The target is a bacterial protein of the plasmid maintenance system killer family. The site in question is a run of helix and loop that combines charged, polar and hydrophobic side chains, and the binder is a helical miniprotein of 76 residues.

Target sequence: MIKSFSSKRVKDIYNGINSRYSRSLPKELHNKAYRLLDQLNAITLIETLQIPPSNHLEKLRGNLKEFWSIRINKQWIIFKWNNGNAEEVDIIDYH

Starting binder: QDPFEEYLRELLRELEELARRAEDDPEISARVNELRFILSQYLEDIREDGESPEEVVEVARKIAKAIKRERDRIDQ

Predicted structure:
């Protein structure tokens, strides 16, 4: 279950709110972002996100070492995972 | 219809059967229901975004393996 978001961008996307924050993600990616967030909210086992492999589920390193990531396209959903819950969920750009 | 999509839908039906057989076992039910949800979302993805045949085969293989594992647990 998603317990918290760390940006209004990702929160508005998940709640289906059309705002200047949600529009900062390209509109063609909104459905994919929503489906991945819905998966993140619905599952309790992190390894389930390895399906499909194109999710590129990874545990991050360095300053984000407590975060996992899954891929939308050139953007990534990042989140902490604690006892079946996702926390501090955000969308960041990939470079 | 696309034969890859039809095979994934066949796997979804197997998961639905397992969910019914395991309704009295909350741990098996939870794992089976998560697999049902993920596969349903993937089917939506390929309808909207197109498919990679290599990825569809890999998804099908992972789901089929998970179905066999959960079926074995039910039969124990």
């Amino acid at each position: 279950m998603i317990k918290s978001f760390s940006s209004k961008r990702v929160k508005d996307i998940y709640n289906g709110i059309n705002s200047r924050y949600s529009r900062s993600l390209p509109k063609e990616l909104h459905n994919k972002a929503y489906r991945l967030l819905d998966q993140l909210n619905a599952i309790t086992l992190i390894e389930t996100l390895q399906i499909p492999p194109s999710n590129h589920l990874e545990k991050l390193r360095g300053n984000l070492k407590e975060f996992w990531s899954i891929r939308i396209n050139k953007q990534w959903i990042i989140f902490k995972w604690n006892n079946g819950n996702a926390e501090e969920v955000d969308i960041i750009d990939y470079h | 219809q696309d034969p890859f999509e039809e095979y994934l839908r066949e796997l979804l039906r197997e998961l639905e059967e397992l969910a019914r057989r395991a309704e009295d076992d909350p741990e098996i039910s939870a794992r089976v229901n998560e697999l049902r949800f993920i596969l349903s979302q993937y089917l939506e993805d390929i309808r909207e975004d197109g498919e990679s045949p290599e990825e569809v085969v890999e998804v099908a293989r992972k789901i089929a393996k998970a179905i066999k594992r959960e079926r074995d647990r039910i039969d124990q």

On the target, the site takes in N31, K32, R35, D38, Q39 and A42 along a helix, the loop residues I43, T44 and L45, and then T48 and I51 through S54. All structures and binding effects here are computed, and however plausible they look, none has been measured. Every mutation is made in the binder, on the current lead, meaning the best design so far. That is initially the starting binder.

Compare the A60→G candidate with the current lead: which is predicted to bind more tightly? Neither; they look equivalent. Position 60, in the binder's third helix, has no lasting contact with the target as alanine or glycine. Glycine generally makes helices less stable, but no binding cost shows here.

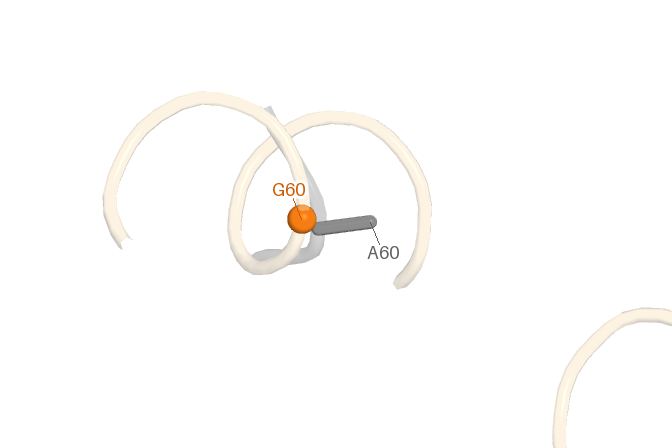
A60→G, with no target residue near enough to draw; close-ups show the old side chain in gray, the new in orange and target residues in blue. Dashes in these pictures mark polar contacts in a single prediction; the text goes by what most predictions agree on, which may be fewer bonds.

What is the predicted binding verdict on E34→V + Y42→E? Very unfavorable: much weaker binding. In the binder's second helix, E34 rests against target I43 and T48 and hydrogen bonds to T44 and T48, while Y42 touches target P52. The candidate cannot be placed reliably on the target. Valine's side chain cannot hydrogen bond, and glutamate replaces an aromatic ring with a charge, so either could be responsible.

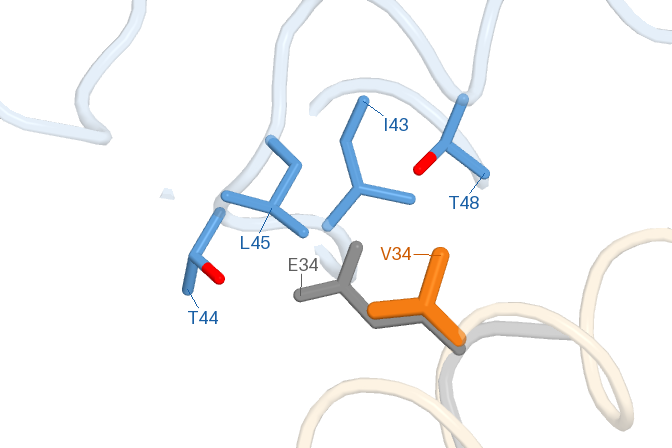
E34→V near target I43, T44, L45 and T48, with the candidate overlaid on the earlier design's pose.

Would E44→K be expected to change how the binder holds the target? No, essentially not. Binder E44, in the second helix, lies against target R35, whereas lysine makes no persistent contact. The salt bridges from binder D45 to target K32 and binder E48 to target R35 also go, suggesting that these exposed charge pairs add little.

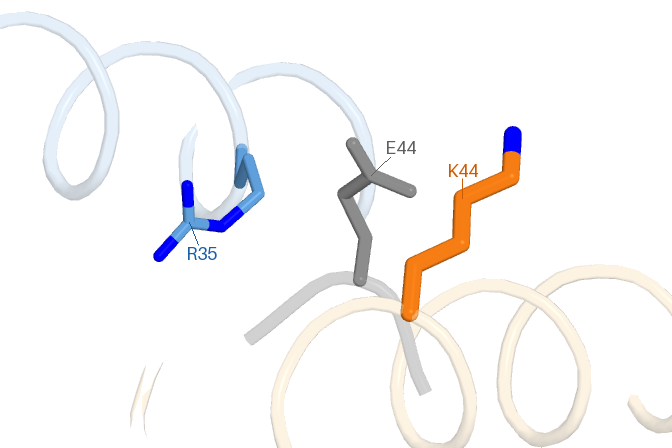
E44→K beside target R35.

Does E48→A make the modelled binder stickier? No, about equally sticky. Alanine removes the salt bridge between this second-helix position and target R35, and binder D45 loses its bridge to target K32. Water competes well for surface charges, which may explain the tolerance.

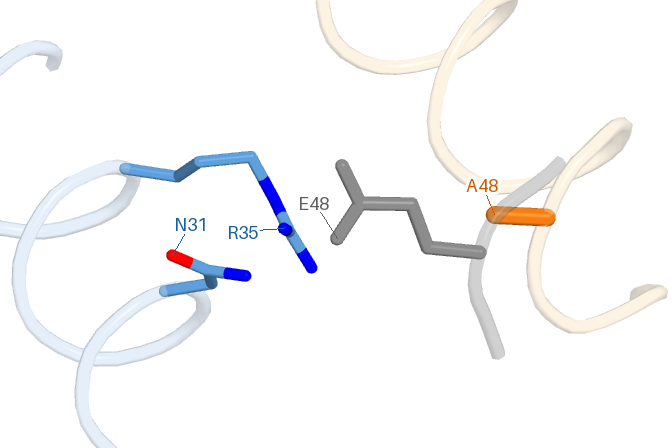
E48→A with target N31 and R35.

How does E34→Y + E55→Y stack up against the current lead on predicted binding? Far behind it. Binder E34 gives up its hydrogen bonding carboxylate at target T44 and T48. Binder E55, in the third helix, had touched target P52 and P53 and hydrogen bonded to S54. No dependable bound arrangement emerges with the tyrosines. Their bulk may be at fault, but this pair cannot show which matters more.

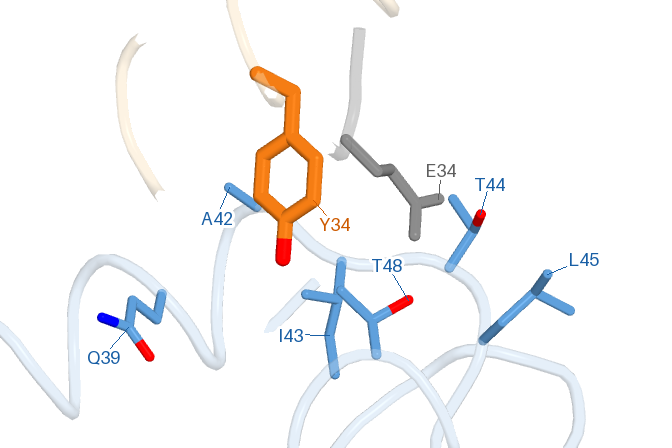
E34→Y among target Q39, A42, I43, T44, L45 and T48.

Is the D45→E candidate predicted to bind more strongly? Yes, it appears to, and it becomes the current lead. Aspartate in the second helix forms salt bridges with target K32 and R35. Glutamate keeps the K32 bridge and lies against R35, while binder I63 gains contact with target I51. The longer side chain may let the helices settle better, though the contacts give no clear explanation.

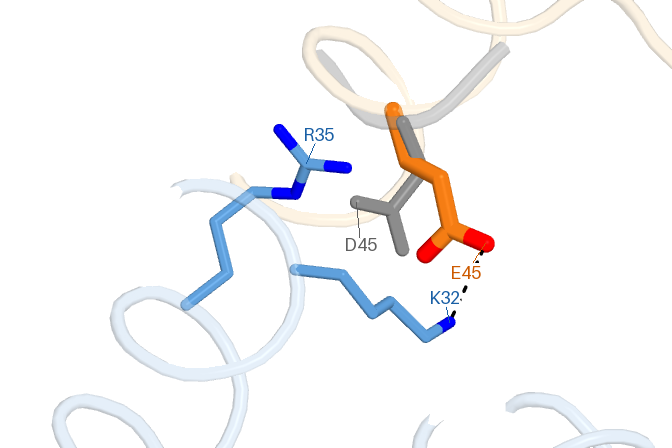
D45→E beside target K32 and R35.

Set E58→Q beside the current lead: which is expected to hold the target more tightly? Neither has the edge. Both side chains reach from the third helix to target P53. Proline offers no charge to pair with, so a neutral side chain of similar size plausibly serves as well.

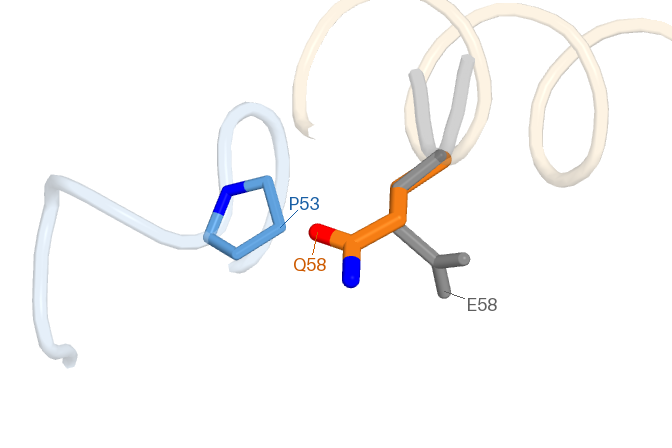
E58→Q next to target P53.

What is the computed verdict on E48→A, now that the binder carries E45? Indifferent: no real change. The salt bridge to target R35 disappears again, along with binder E45's packing on that arginine. The acid at position 48 looks dispensable in both settings.

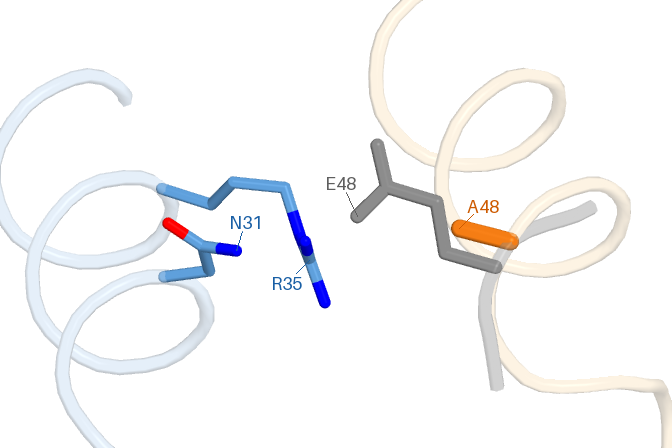
E48→A in the E45 binder, with target N31 and R35.

Would E34→D alter the predicted grip on the target? Yes, it binds far more strongly, and this candidate takes over as lead. Aspartate retains the hydrogen bonds to target T44 and T48 and to the T44 backbone, adds one to the L45 backbone, and packs against T48 as well as I43 and T44. Binder Q41 meanwhile trades a hydrogen bond to target D38 for one to the R35 backbone. The shorter side chain probably sets its carboxylate at a better distance from the loop's backbone NH groups and the threonine hydroxyls.

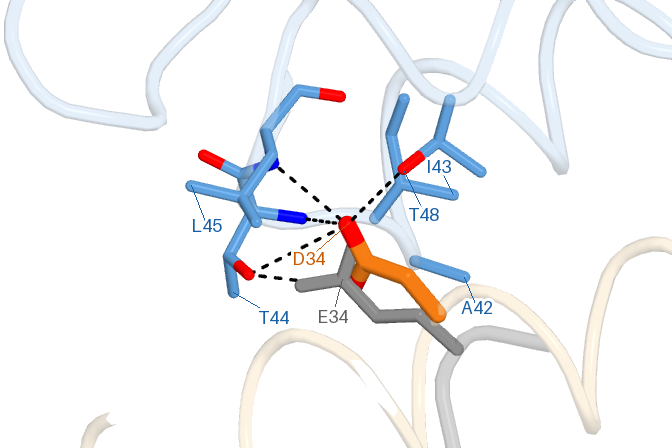
E34→D among target A42, I43, T44, L45 and T48.

Is I38→Y expected to make the binder stickier? No, much less sticky. Isoleucine in the second helix nestles among target Q39, I43, T48 and I51. With tyrosine there is no trustworthy placement of the binder, probably because a long ring with a polar tip does not fit this compact, largely hydrophobic space.

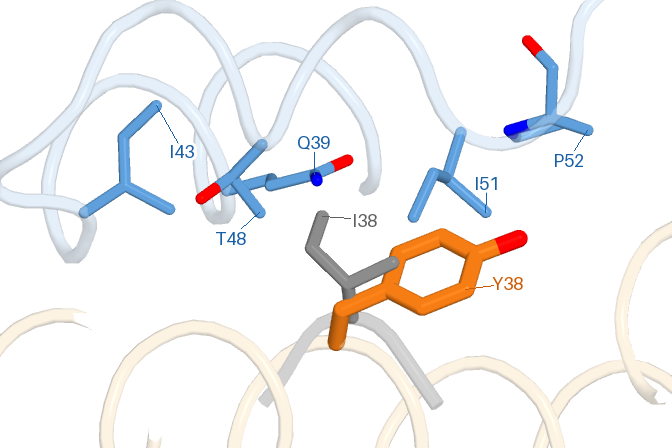
I38→Y with target Q39, I43, T48, I51 and P52.

Where does E45→V + E55→L stand against the current lead in predicted binding? Roughly level. Valine loses the salt bridge to target K32 but still touches R35. Leucine loses glutamate's contacts with target P52, P53 and S54. Unless the mutations offset each other, neither acid is essential, which also cautions against crediting the earlier gain at position 45 to charge alone.

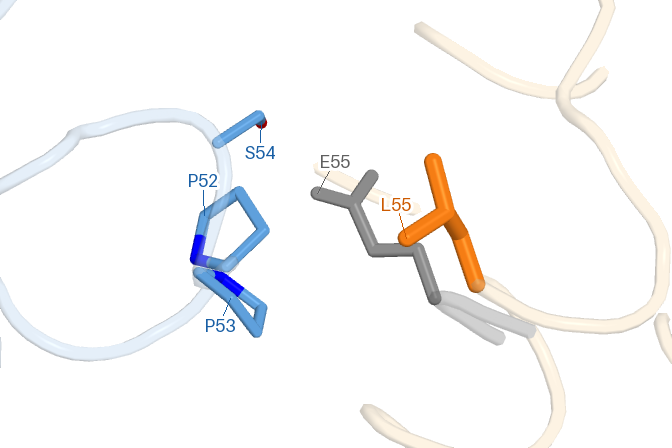
E55→L near target P52, P53 and S54.

Is F37→N predicted to tighten binding? No, it appears to weaken it greatly. The phenylalanine on the second helix covers target D38, Q39 and A42, while asparagine only grazes A42. Binder Q41 also switches from the target's R35 backbone to D38. A broad nonpolar ring likely buries surface that a small amide leaves open.

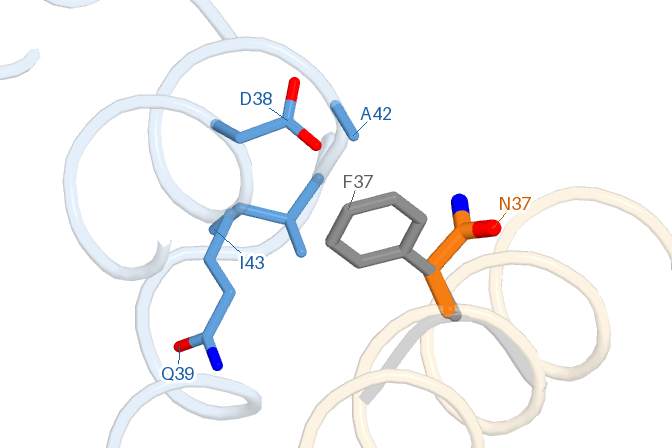
F37→N facing target D38, Q39, A42 and I43.

Between A30→R and the current lead, which is modelled as the tighter binder? Neither; they are much alike. Alanine, early in the second helix, hardly reaches target T44, and arginine rests against it. Extra contact at this edge brings no evident benefit.

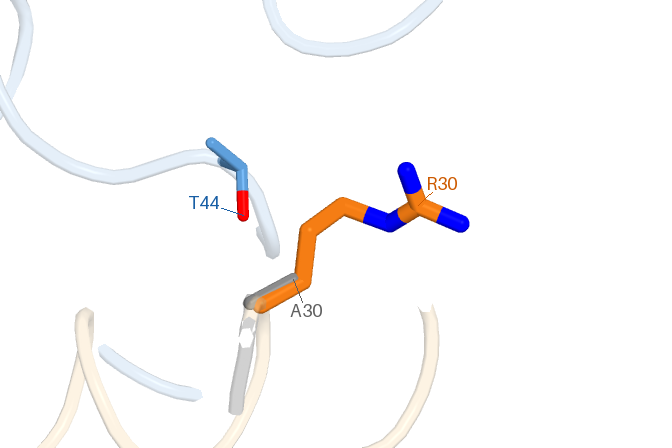
A30→R beside target T44.

What is the predicted verdict on E44→R? Neutral: binding stays about the same. Neither side chain keeps contact with the target in this setting. Binder E45 shifts its salt bridge from target K32 to R35, and binder E48 loses its own, again suggesting that these pairings can rearrange cheaply.

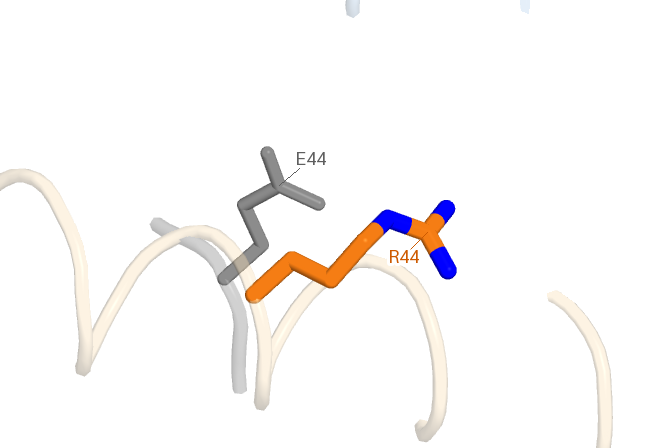
E44→R, with no target residue near enough to draw.

Would R31→Y leave the modelled binder holding on any differently? Yes, more weakly. Arginine in the second helix lies against target L45, and tyrosine touches both L45 and T48. However, binder D34 loses its hydrogen bond to T48, and binder Q41 exchanges its bonds to target Q39 and the R35 backbone for one to D38. The ring seems to gain packing at the expense of a more valuable polar network.

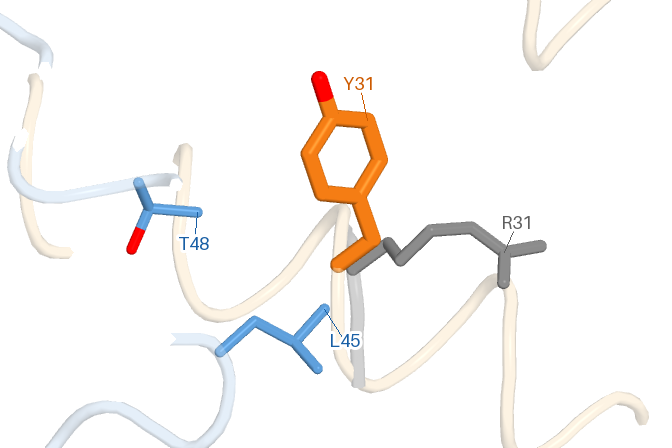
R31→Y beside target L45 and T48.

Does D49→M + K62→A make the binder stickier in the predictions? Yes, stickier, and both mutations are carried forward. At the end of the second helix, aspartate's salt bridge to target R35 gives way to a methionine that just brushes N31. In the third helix, alanine touches target I51 as lysine did. Binder A30 now meets target L45 and binder Y42 packs and hydrogen bonds with R35, while binder I38 loses touch with target I43 and I51. The binder may be seated better overall, but neither mutation can be credited separately.

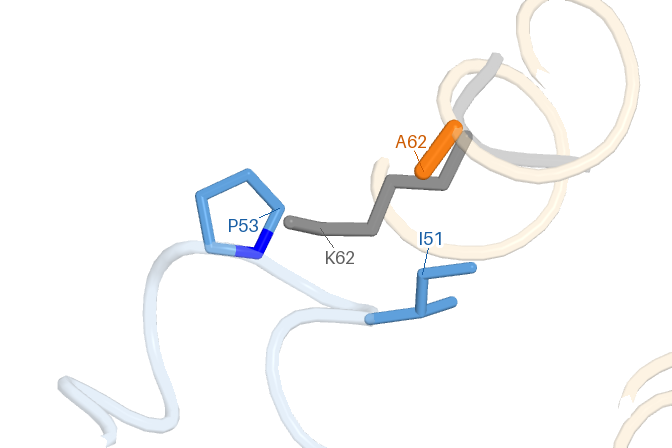
K62→A near target I51 and P53, with the old binder overlaid on the new pose.

How does Q1→E compare with the current lead on computed binding? About even. The binder's first residue sits in a loop and has no stable target contact in either form. Binder D34 stops packing on target T44, without apparent cost.

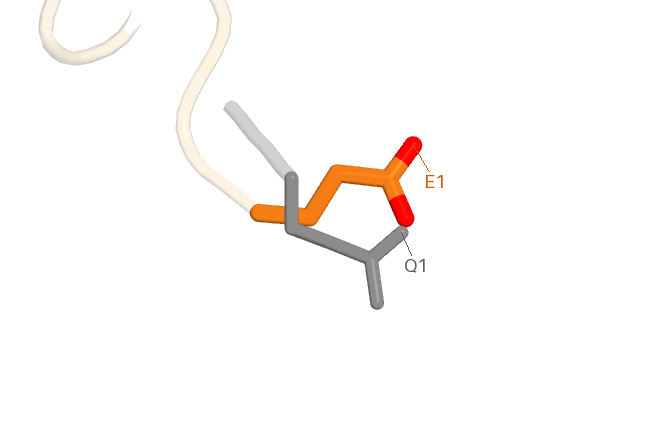
Q1→E, with no target residue near enough to draw.

Is I38→Y + E44→R predicted to bind more strongly? No, it appears to bind far more weakly. Isoleucine touches target Q39 and T48, tyrosine only Q39, and position 44 stays out of contact. Binder F37 loses target Q39, and binder Q41 moves from target R35 to D38. A new salt bridge from binder E51 to target R35 does not compensate. Tyrosine is the likely cause, since on an earlier lead it was very damaging alone while E44→R was neutral.

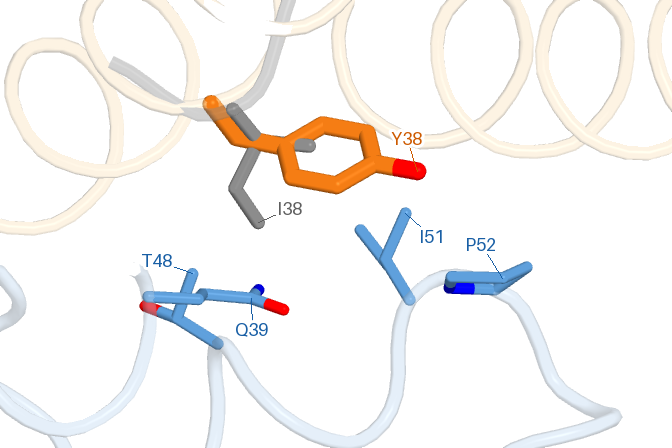
I38→Y with target Q39, T48, I51 and P52.

The best design overall carries E34→D + D45→E + D49→M + K62→A. It is predicted to bind far better than the starting binder, with a confidently modelled interface.

Final binder: QDPFEEYLRELLRELEELARRAEDDPEISARVNDLRFILSQYLEEIREMGESPEEVVEVARAIAKAIKRERDRIDQ

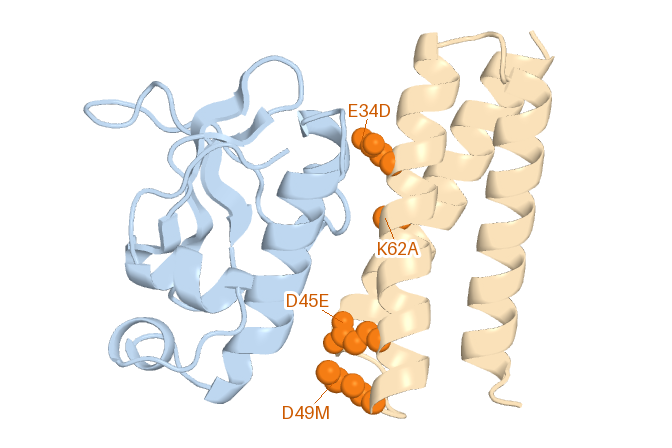
The final complex, with the target pale blue, the binder pale orange and side chains that differ from the start as orange spheres.

The predictions favor a binder anchored by its second helix. Position 34 does best with a short acid, aspartate, hydrogen bonding to target T44, T48 and the loop backbone. Position 37 favors a broad hydrophobic side chain such as phenylalanine over target D38, Q39 and A42, and position 38 a compact one such as isoleucine against Q39 and T48. Around this core, binder R31 rests on target L45, and binder Q41, Y42 and E45 engage target R35, with glutamate preferred to aspartate at 45. Methionine at 49 and alanine at 62 are favored as a pair. In the final model the third helix adds support, with binder E55 at target K32 and R35, and binder E58, V59 and A62 along target I51 through S54.

The predictions argue against tyrosine at binder positions 31 or 38, a small polar residue at 37, and probably any loss of the carboxylate at 34, although that was tested only alongside other mutations. Changing surface charges at 44, 48 or 58 has little predicted effect, so this target appears to reward a close fit at the core more than extra salt bridges around it.